Antibody Fv designs against a Paracoccaceae DUF3168 domain-containing protein

Target, DUF3168 domain-containing protein: MTPSGIQNAIGQHLLAAFPRIVWPNRTTPLPARPYLVMQNAARSDTDRALAGGKGYSEGRQIVVVVADLNAFATSADDLAATIRARFPRALRLGRLTIVRSQVLPGYTTDTDYRVPVSIDWIAV

Starting Fv, numbered sequentially along each chain: VH: QVQLQESGPGLVKPSETLSLTCTVSGYSISSGLVWGWIRQPPGKGLEWIGSIYKYVGAYYNPSLKTRVTISVDTSKNQFSLKLSSVTAADTAVYYCARGLIPVPPPGGGSDDDSYIWGQGTMVTVSS VL: QSALTQPPSASGSPGQSVTISCTGTSSDIGGNDLVSWYQQHPGKAPKLMIYEVSKRPSGVPDRFSGSKSGNTASLTVSGLQAEDEADYYCSSLTKDGRYVFGGGTKLTVL

In silico complex, binder last:
């Protein structure tokens, strides 16, 4: 499964419930906050032969909640928790299977508050 | 069991505001991620009016955007539609809906209940 | 406004297969796989038959199938039965959160 195929599967699953998604390598104006950023992430391909079988891919997609700097922190954290909950362990998205999802610690930039959500997957 | 029921006046005079309410039962509206309004003029096709997303607010059909407002009242477990300056062209069956595409509940489970439509209510715009 | 084009009618005999097309643009049908099909009998609310191009909700028979190629989605109804006579609408969710319907196709079982 290609890197863009992984992002599309995860992003489309989010788009059904949340419309403001910023995709990587796009030169579009940023939407109003809150919005989600699909962040490029590392992947690993394993070419392991199993009884005439093929290898698998595994990786991590980061989805960043971007919220107003002065917004209630609980509402941004609640959105991040809702995003994580969309990706329960064992969820199938085509050939992609979710193995873990978690909310990572939020942080402040000069302009906004951000909460990353890590989505760990495998693909056969 | 989740149910959606439209309510409001069946007759509205031209130039006035059409106001409808969707009452949600069997489910807390604040747990839903997307709520929508769709209409269908008699003998014609479906037209999306707008959707309200829990964390971002409402998105509207561009053809109606200047006249439409969708809002949520969590204390009454309702969401509503207001369409101002109506004409005969706004005569239609109006449907409320929970999601227009299945959105599985948090923690997995069946997604069959994530896209529920009301039965619809006829609104006629006539003098 | 409808942005998706469907034929206004389609027909087939019992037991045959019929395919209904839904053509949009790269901004909708071609932009993602959030494509749905609805069946509507007279006087009834629409019923979801297909979502995400080809997935069936629980209770929808497997003789209803969906596919997509480029900017065109297709609904195929095989083994036509009398109760399949209805109006069929496609729909798409755009990447900016707007929703569009096709104009509808009246399916007649001969």
């Amino acid at each position: 499964m290609t890197p863009s195929g992984i992002q599309n599967a995860i992003g489309q699953h989010l788009l059904a419930a949340f419309p403001r998604i910023v995709w990587p390598n796009r030169t579009t104006p940023l939407p109003a906050r809150p919005y989600l950023v699909m962040q490029n992430a590392a992947r690993s391909d394993t070419d392991r032969a199993l009884a005439g079988g093929k290898g698998y891919s595994e990786g991590r997609q980061i989805v960043v909640v971007v919220a107003d700097l002065n917004a209630f922190a609980t509402s941004a954290d609640d959105l991040a928790a809702t995003i994580r909950a969309r990706f329960p362990r064992a969820l199938r998205l085509g050939r992609l299977t979710i193995v873990r999802s978690q909310v990572l610690p939020g942080y402040t930039t000069d302009t906004d508050y951000r909460v990353p959500v890590s989505i760990d997957w495998i693909a056969v | 069991q989740v149910q959606l029921q439209e309510s409001g006046p069946g007759l509205v005079k031209p130039s006035e505001t059409l106001s409808l309410t969707c009452t949600v039962s069997g489910y807390s509206i604040s747990s839903g991620l997307v709520w929508g309004w769709i209409r269908q003029p008699p003998g014609k096709g479906l037209e999306w009016i707008g959707s309200i997303y829990k964390y971002v607010g409402a998105y509207y059909n561009p053809s109606l955007k200047t006249r439409v407002t969708i809002s949520v009242d969590t204390s009454k477990n309702q969401f509503s539609l207001k369409l101002s300056s109506v004409t005969a062209a706004d005569t239609a069956v109006y449907y409320c809906a929970r999601g227009l595409i299945p959105v599985p509940p948090p923690g997995g489970g069946s997604d069959d209940d994530s896209y529920i439509w009301g039965q619809g209510t006829m609104v006629t715009v006539s003098s | 406004q409808s942005a998706l084009t469907q034929p206004p009618s389609a027909s087939g005999s019992p037991g045959q297969s019929v395919t209904i097309s839904c053509t949009g643009t790269s901004s909708d049908i071609g932009g993602n796989d959030l494509v749905s099909w609805y069946q509507q009998h007279p006087g009834k609310a629409p019923k979801l038959m297909i979502y995400e191009v080809s997935k069936r909700p629980s209770g929808v028979p497997d003789r209803f199938s969906g596919s997509k190629s480029g900017n065109t989605a297709s609904l195929t109804v095989s083994g036509l039965q009398a109760e399949d006579e209805a109006d069929y609408y496609c729909s798409s969710l755009t990447k900016d959160g707007r929703y569009v319907f096709g104009g509808g196709t009246k399916l007649t079982v001969l």

All structures and binding outcomes here were computed, not measured.

1. In silico, the affinity of the heavy-chain Y53L/light-chain D96V variant declined sharply relative to the starting template. Heavy-chain Y53 in CDR-H2 had rested against target A17 and P19, while light-chain D96 in CDR-L3 only grazed P19. The variant could not be placed reliably, so its contacts were unknown. Losing the broad aromatic face may have mattered, though neither mutation was tested alone.

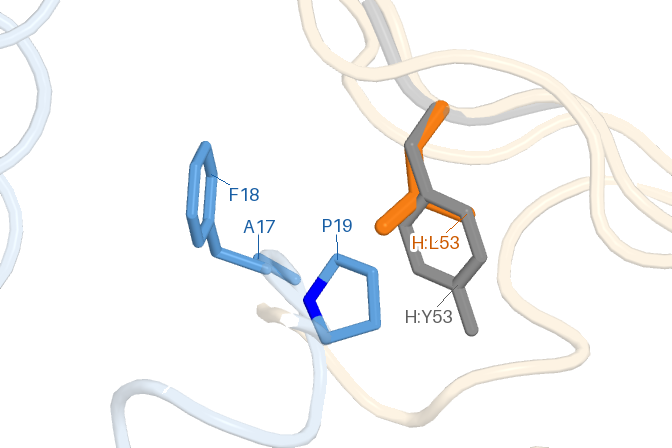
Heavy-chain Y53L overlaid on the template's pose near target A17, F18 and P19, with the old side chain gray, the new one orange and target residues blue. These views use one predicted model apiece and draw its polar contacts as dashes; some don't hold up in repeat predictions, and the text doesn't count them.

2. The light-chain N32T/L34V variant looked like a much worse binder than the template in the prediction. In CDR-L1, N32 had contacted target Q12, and L34 had covered target L15 and A16. No dependable pose emerged. Both replacements branch close to the backbone, and the shorter valine may have fallen short of that hydrophobic helix surface.

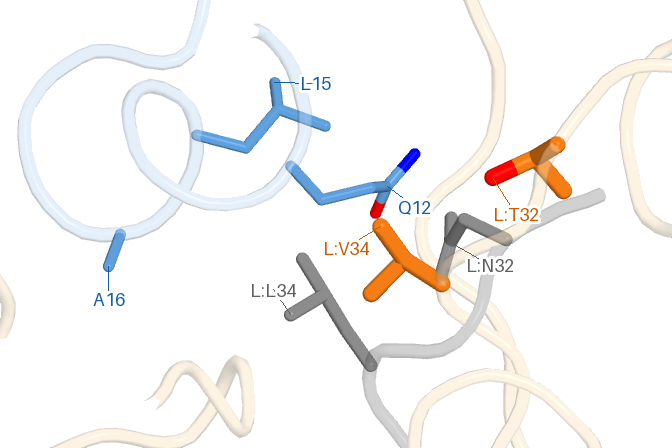
Light-chain N32T and L34V with target Q12, L15 and A16.

3. With heavy-chain Y55V/light-chain G97L, the modelled association seemed to deteriorate greatly. Heavy-chain Y55 in CDR-H2 had lain across target helix residues D78, L79 and T82, hydrogen bonding to T82. Light-chain G97 had just brushed target P19. The new binding mode was unresolved. Valine probably could not span the helix patch, and leucine may also have crowded the space left by glycine.

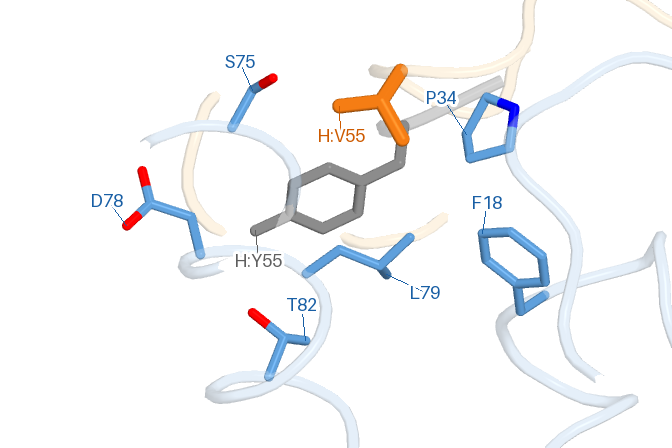
Heavy-chain Y55V overlaid on the template's pose near target D78, L79 and T82.

4. Heavy-chain L33Y/Y55V with light-chain D33N greatly weakened predicted binding. Heavy-chain L33 in CDR-H1 had bridged target A17 and T82, and light-chain D33 had met target Q12 through packing and a backbone hydrogen bond. Again no trustworthy pose resulted. The recurrence of Y55V suggested that position needed a larger side chain, but the other mutations could have contributed.

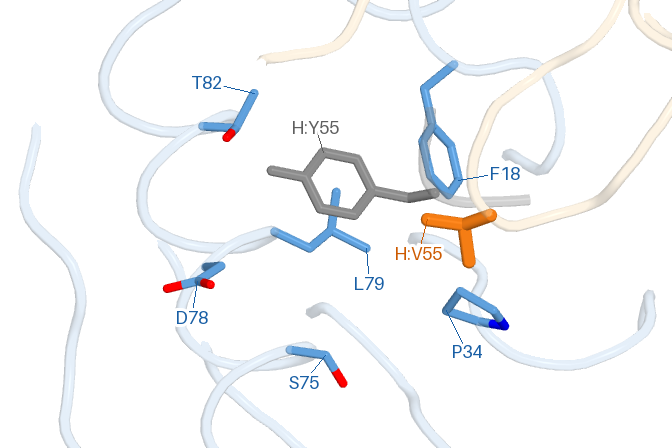
Heavy-chain Y55V superimposed on the template's pose beside target F18, D78, L79 and T82.

5. Carrying heavy-chain L33I/V56Y, the binder was predicted to be severely impaired relative to the template. Heavy-chain I33 kept the contacts with target A17 and T82. Y56 in CDR-H2 retained valine's contacts with target F18, P19, R20 and P34 and added a backbone hydrogen bond to R20. Elsewhere, heavy-chain V103 lost target A16. These small differences did not explain so large a decline.

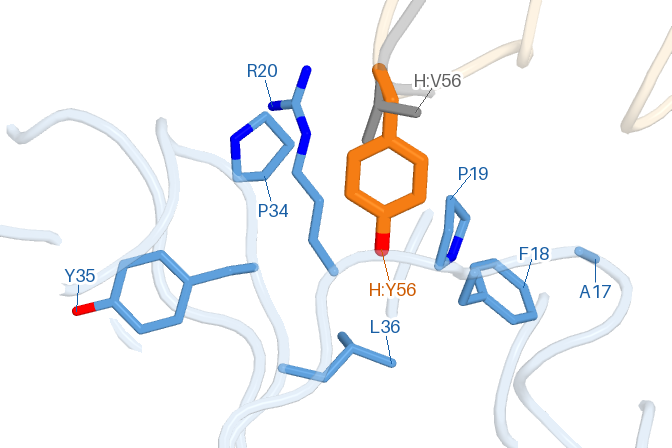
Heavy-chain V56Y with target F18, P19, R20 and P34.

6. In silico, the affinity of the heavy-chain Y55F/light-chain N32D variant fell far below the template's. Phenylalanine removed the hydroxyl available for hydrogen bonding to target T82, while aspartate put a charge where light-chain N32 had touched target Q12. Without a credible pose, the effects could not be separated.

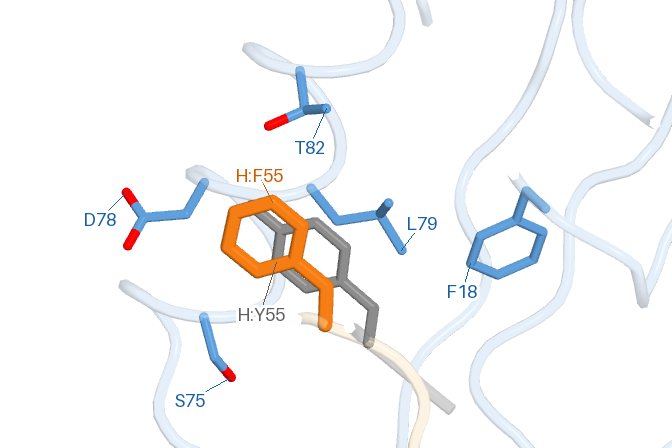
Heavy-chain Y55F overlaid on the template's pose near target D78, L79 and T82.

7. The heavy-chain G107S/light-chain K95E variant looked, computationally, like a far worse binder. Light-chain K95 in CDR-L3 had sat near the like-charged target R26, and E95 formed a salt bridge with it. In CDR-H3, a faint contact from G107 to target P88 gave way to faint ones from S107 to target A90, L91 and R92. The contacts did not account for the loss. Serine may have restricted a loop shape that needed glycine.

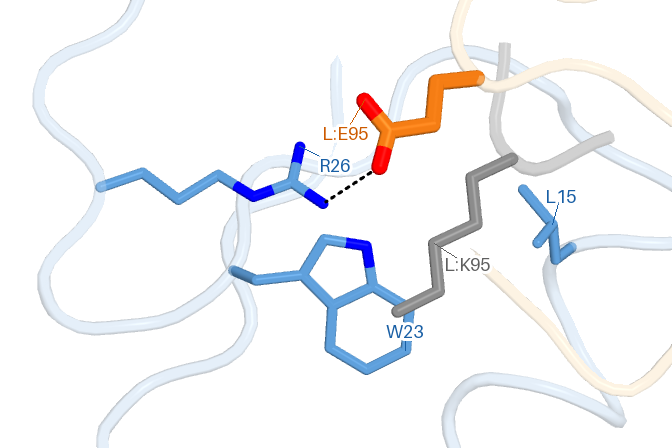
Light-chain K95E with target L15, W23 and R26.

8. With heavy-chain V56L/I101W and light-chain L34H, the predicted association seemed to deteriorate badly. Heavy-chain V56 had fitted against target F18, P19, R20 and P34, heavy-chain I101 against A16, and light-chain L34 against L15 and A16. The variant's position was uncertain. Added bulk and a polar histidine plausibly suited these largely nonpolar contacts poorly.

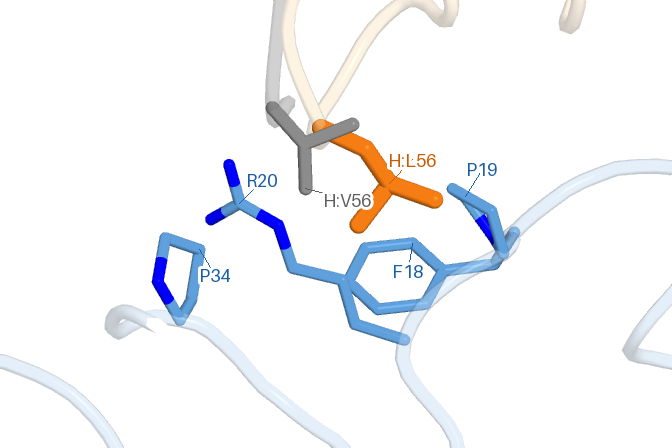
Heavy-chain V56L overlaid on the template's pose near target F18, P19, R20 and P34.

9. Heavy-chain Y53M/G108F markedly weakened computed binding. Flexible methionine replaced the ring beside target A17 and P19, and phenylalanine replaced a CDR-H3 glycine that had no persistent target contact. No reliable complex was obtained. As in design 1, losing the tyrosine was a possible cause, though a change in loop shape was another.

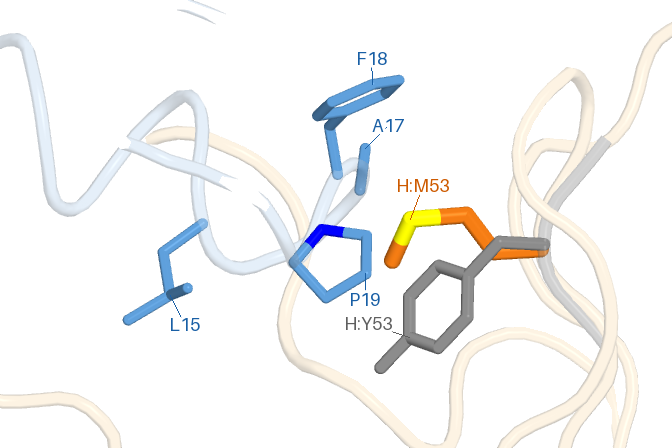
Heavy-chain Y53M overlaid on the template's pose near target A17, F18 and P19.

10. Carrying heavy-chain Y55F/V103T/D112E, the binder was improved in predicted binding and became the template. F55 kept its contacts with target D78, L79 and T82 without the hydrogen bond, suggesting that the ring sufficed and that Y55F alone did not explain design 6. In CDR-H3, V103 had pressed against target A16, A17 and R86, whereas T103 only skimmed H13, A16 and R86. Neither D112 nor E112 engaged the target steadily. Light-chain K95 was no longer close to target R26, which may have eased repulsion, but no single mutation could be credited.

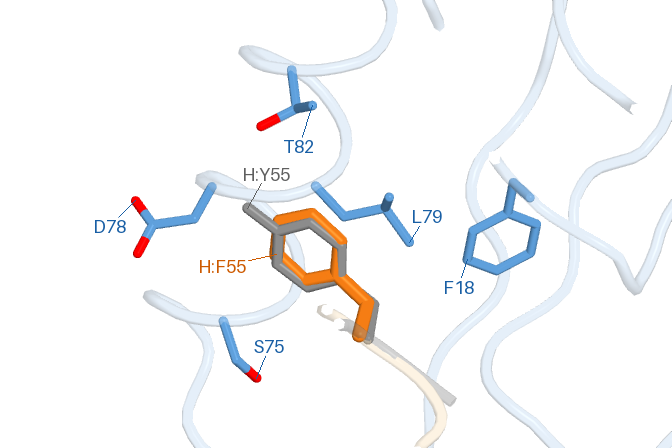
Heavy-chain Y55F with target F18, D78, L79 and T82.

11. In silico, the affinity of the heavy-chain F55Y/T103S and light-chain D33H variant dropped steeply relative to the new template. Heavy-chain Y55 regained the hydrogen bond to target T82 and contacted F18 in place of D78. Heavy-chain S103 hydrogen bonded to target R86. Light-chain H33 hydrogen bonded to target Q12, replacing aspartate's backbone bond and packing. Elsewhere in the light chain, N32 shifted from target Q12 to N8, L34 lost target L15, and K95 again approached target R26. Those shifts may have outweighed the new hydrogen bonds.

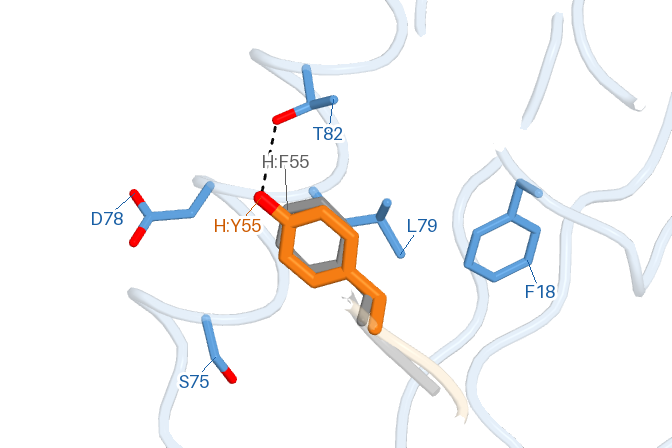
Heavy-chain F55Y with target F18, D78, L79 and T82.

12. The heavy-chain P105S/light-chain K95L variant looked like a better binder in the prediction and replaced the template. Light-chain K95 had only grazed target L15 and P19, whereas L95 settled against target R26. An uncharged side chain could plausibly lie along arginine without repulsion. Heavy-chain S105, like the proline, made marginal contact with target L91, but neighboring P106 now leaned on L91. Light-chain N32 and D33 lost their packing against target Q12. Either mutation could have supplied the gain.

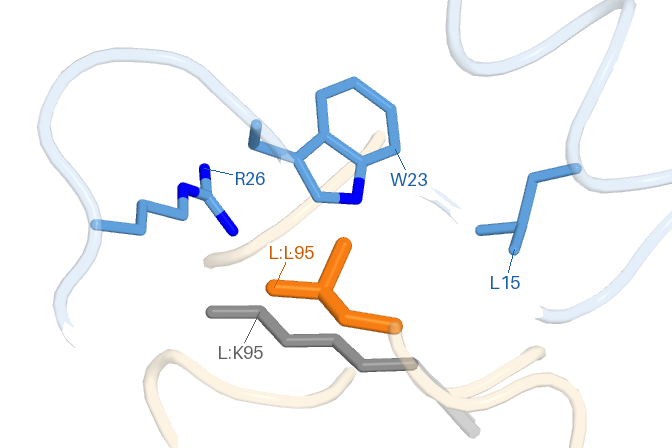
Light-chain K95L with target L15, W23 and R26.

13. With heavy-chain I101T/S110D, the modelled association seemed to improve, and this design became the template. T101 touched target A16 more lightly than isoleucine had, and neither S110 nor D110 made lasting contact. Heavy-chain G107 gained a backbone-to-backbone hydrogen bond with target strand residue A90, light-chain L34 gained contact with target A16, and heavy-chain P106 left target L91. The benefit may therefore have come indirectly, from a resettling of CDR-H3.

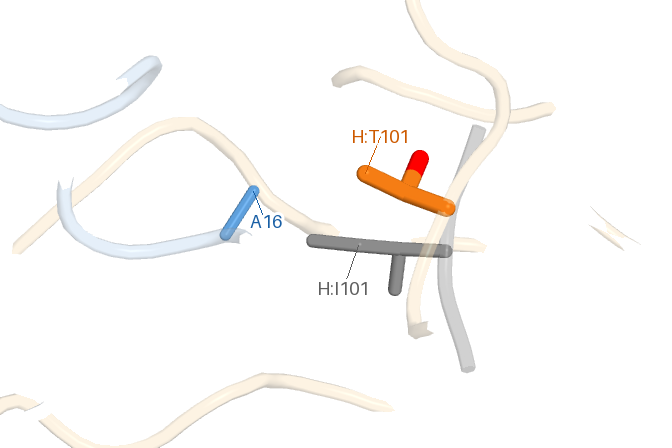
Heavy-chain I101T with target A16.

14. Heavy-chain Y53H/light-chain L95F strongly weakened predicted binding. Heavy-chain Y53 had covered target A17, F18 and P19, but the smaller, more polar histidine only brushed A17 and P19. Light-chain L95, by then against target W23, gave way to a phenylalanine contacting Q12 and L15, and light-chain G31 gained a backbone hydrogen bond to target Q12. Heavy-chain L33, V34 and V56 lost target R86, A17 and P34, respectively, suggesting a loosened heavy-chain grip.

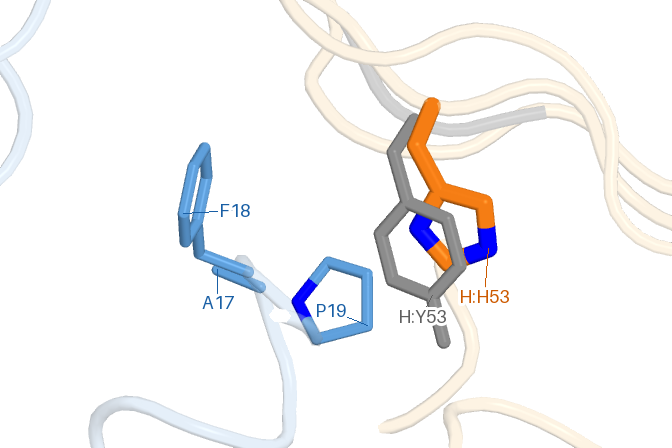
Heavy-chain Y53H with target A17, F18 and P19.

Design 13 was the best overall, with a confidently modelled interface and far better predicted binding than the start. It carried heavy-chain Y55F/I101T/V103T/P105S/S110D/D112E and light-chain K95L.

Final Fv: VH: QVQLQESGPGLVKPSETLSLTCTVSGYSISSGLVWGWIRQPPGKGLEWIGSIYKFVGAYYNPSLKTRVTISVDTSKNQFSLKLSSVTAADTAVYYCARGLTPTPSPGGGDDEDSYIWGQGTMVTVSS VL: QSALTQPPSASGSPGQSVTISCTGTSSDIGGNDLVSWYQQHPGKAPKLMIYEVSKRPSGVPDRFSGSKSGNTASLTVSGLQAEDEADYYCSSLTLDGRYVFGGGTKLTVL

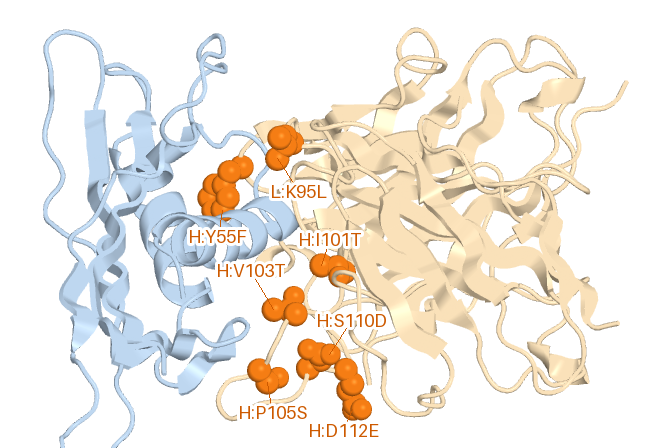
The final complex, with the target pale blue, the binder pale orange and side chains that differ from the start as orange spheres.

The predictions favored mostly hydrophobic coverage of target L15 through P19 and the helix patch at D78, L79 and T82. On the heavy chain, that meant tyrosine at 53, an aromatic ring at 55 with no need for a hydroxyl, and compact aliphatic residues at L33, V34 and V56, with Y59 hydrogen bonding to target R20. CDR-H3 did well with small polar residues at 101, 103 and 105, with P104 against target H13 and L91, P106 against target P88, and G107 bonded to the backbone of target A90. On the light chain, the favored arrangement had D33 making a backbone hydrogen bond to target Q12, leucines at 34 and 93 over target L15, and leucine at 95 beside target W23.

Although every mutation was tested in combination, the predictions argued against replacing heavy-chain Y53 or light-chain L34, shrinking heavy-chain 55 to valine, enlarging heavy-chain V56, or substituting the CDR-H3 glycines at 107 and 108. They also favored leaving light-chain 95 uncharged near target R26. An added salt bridge or hydrogen bond did not by itself signal better predicted binding.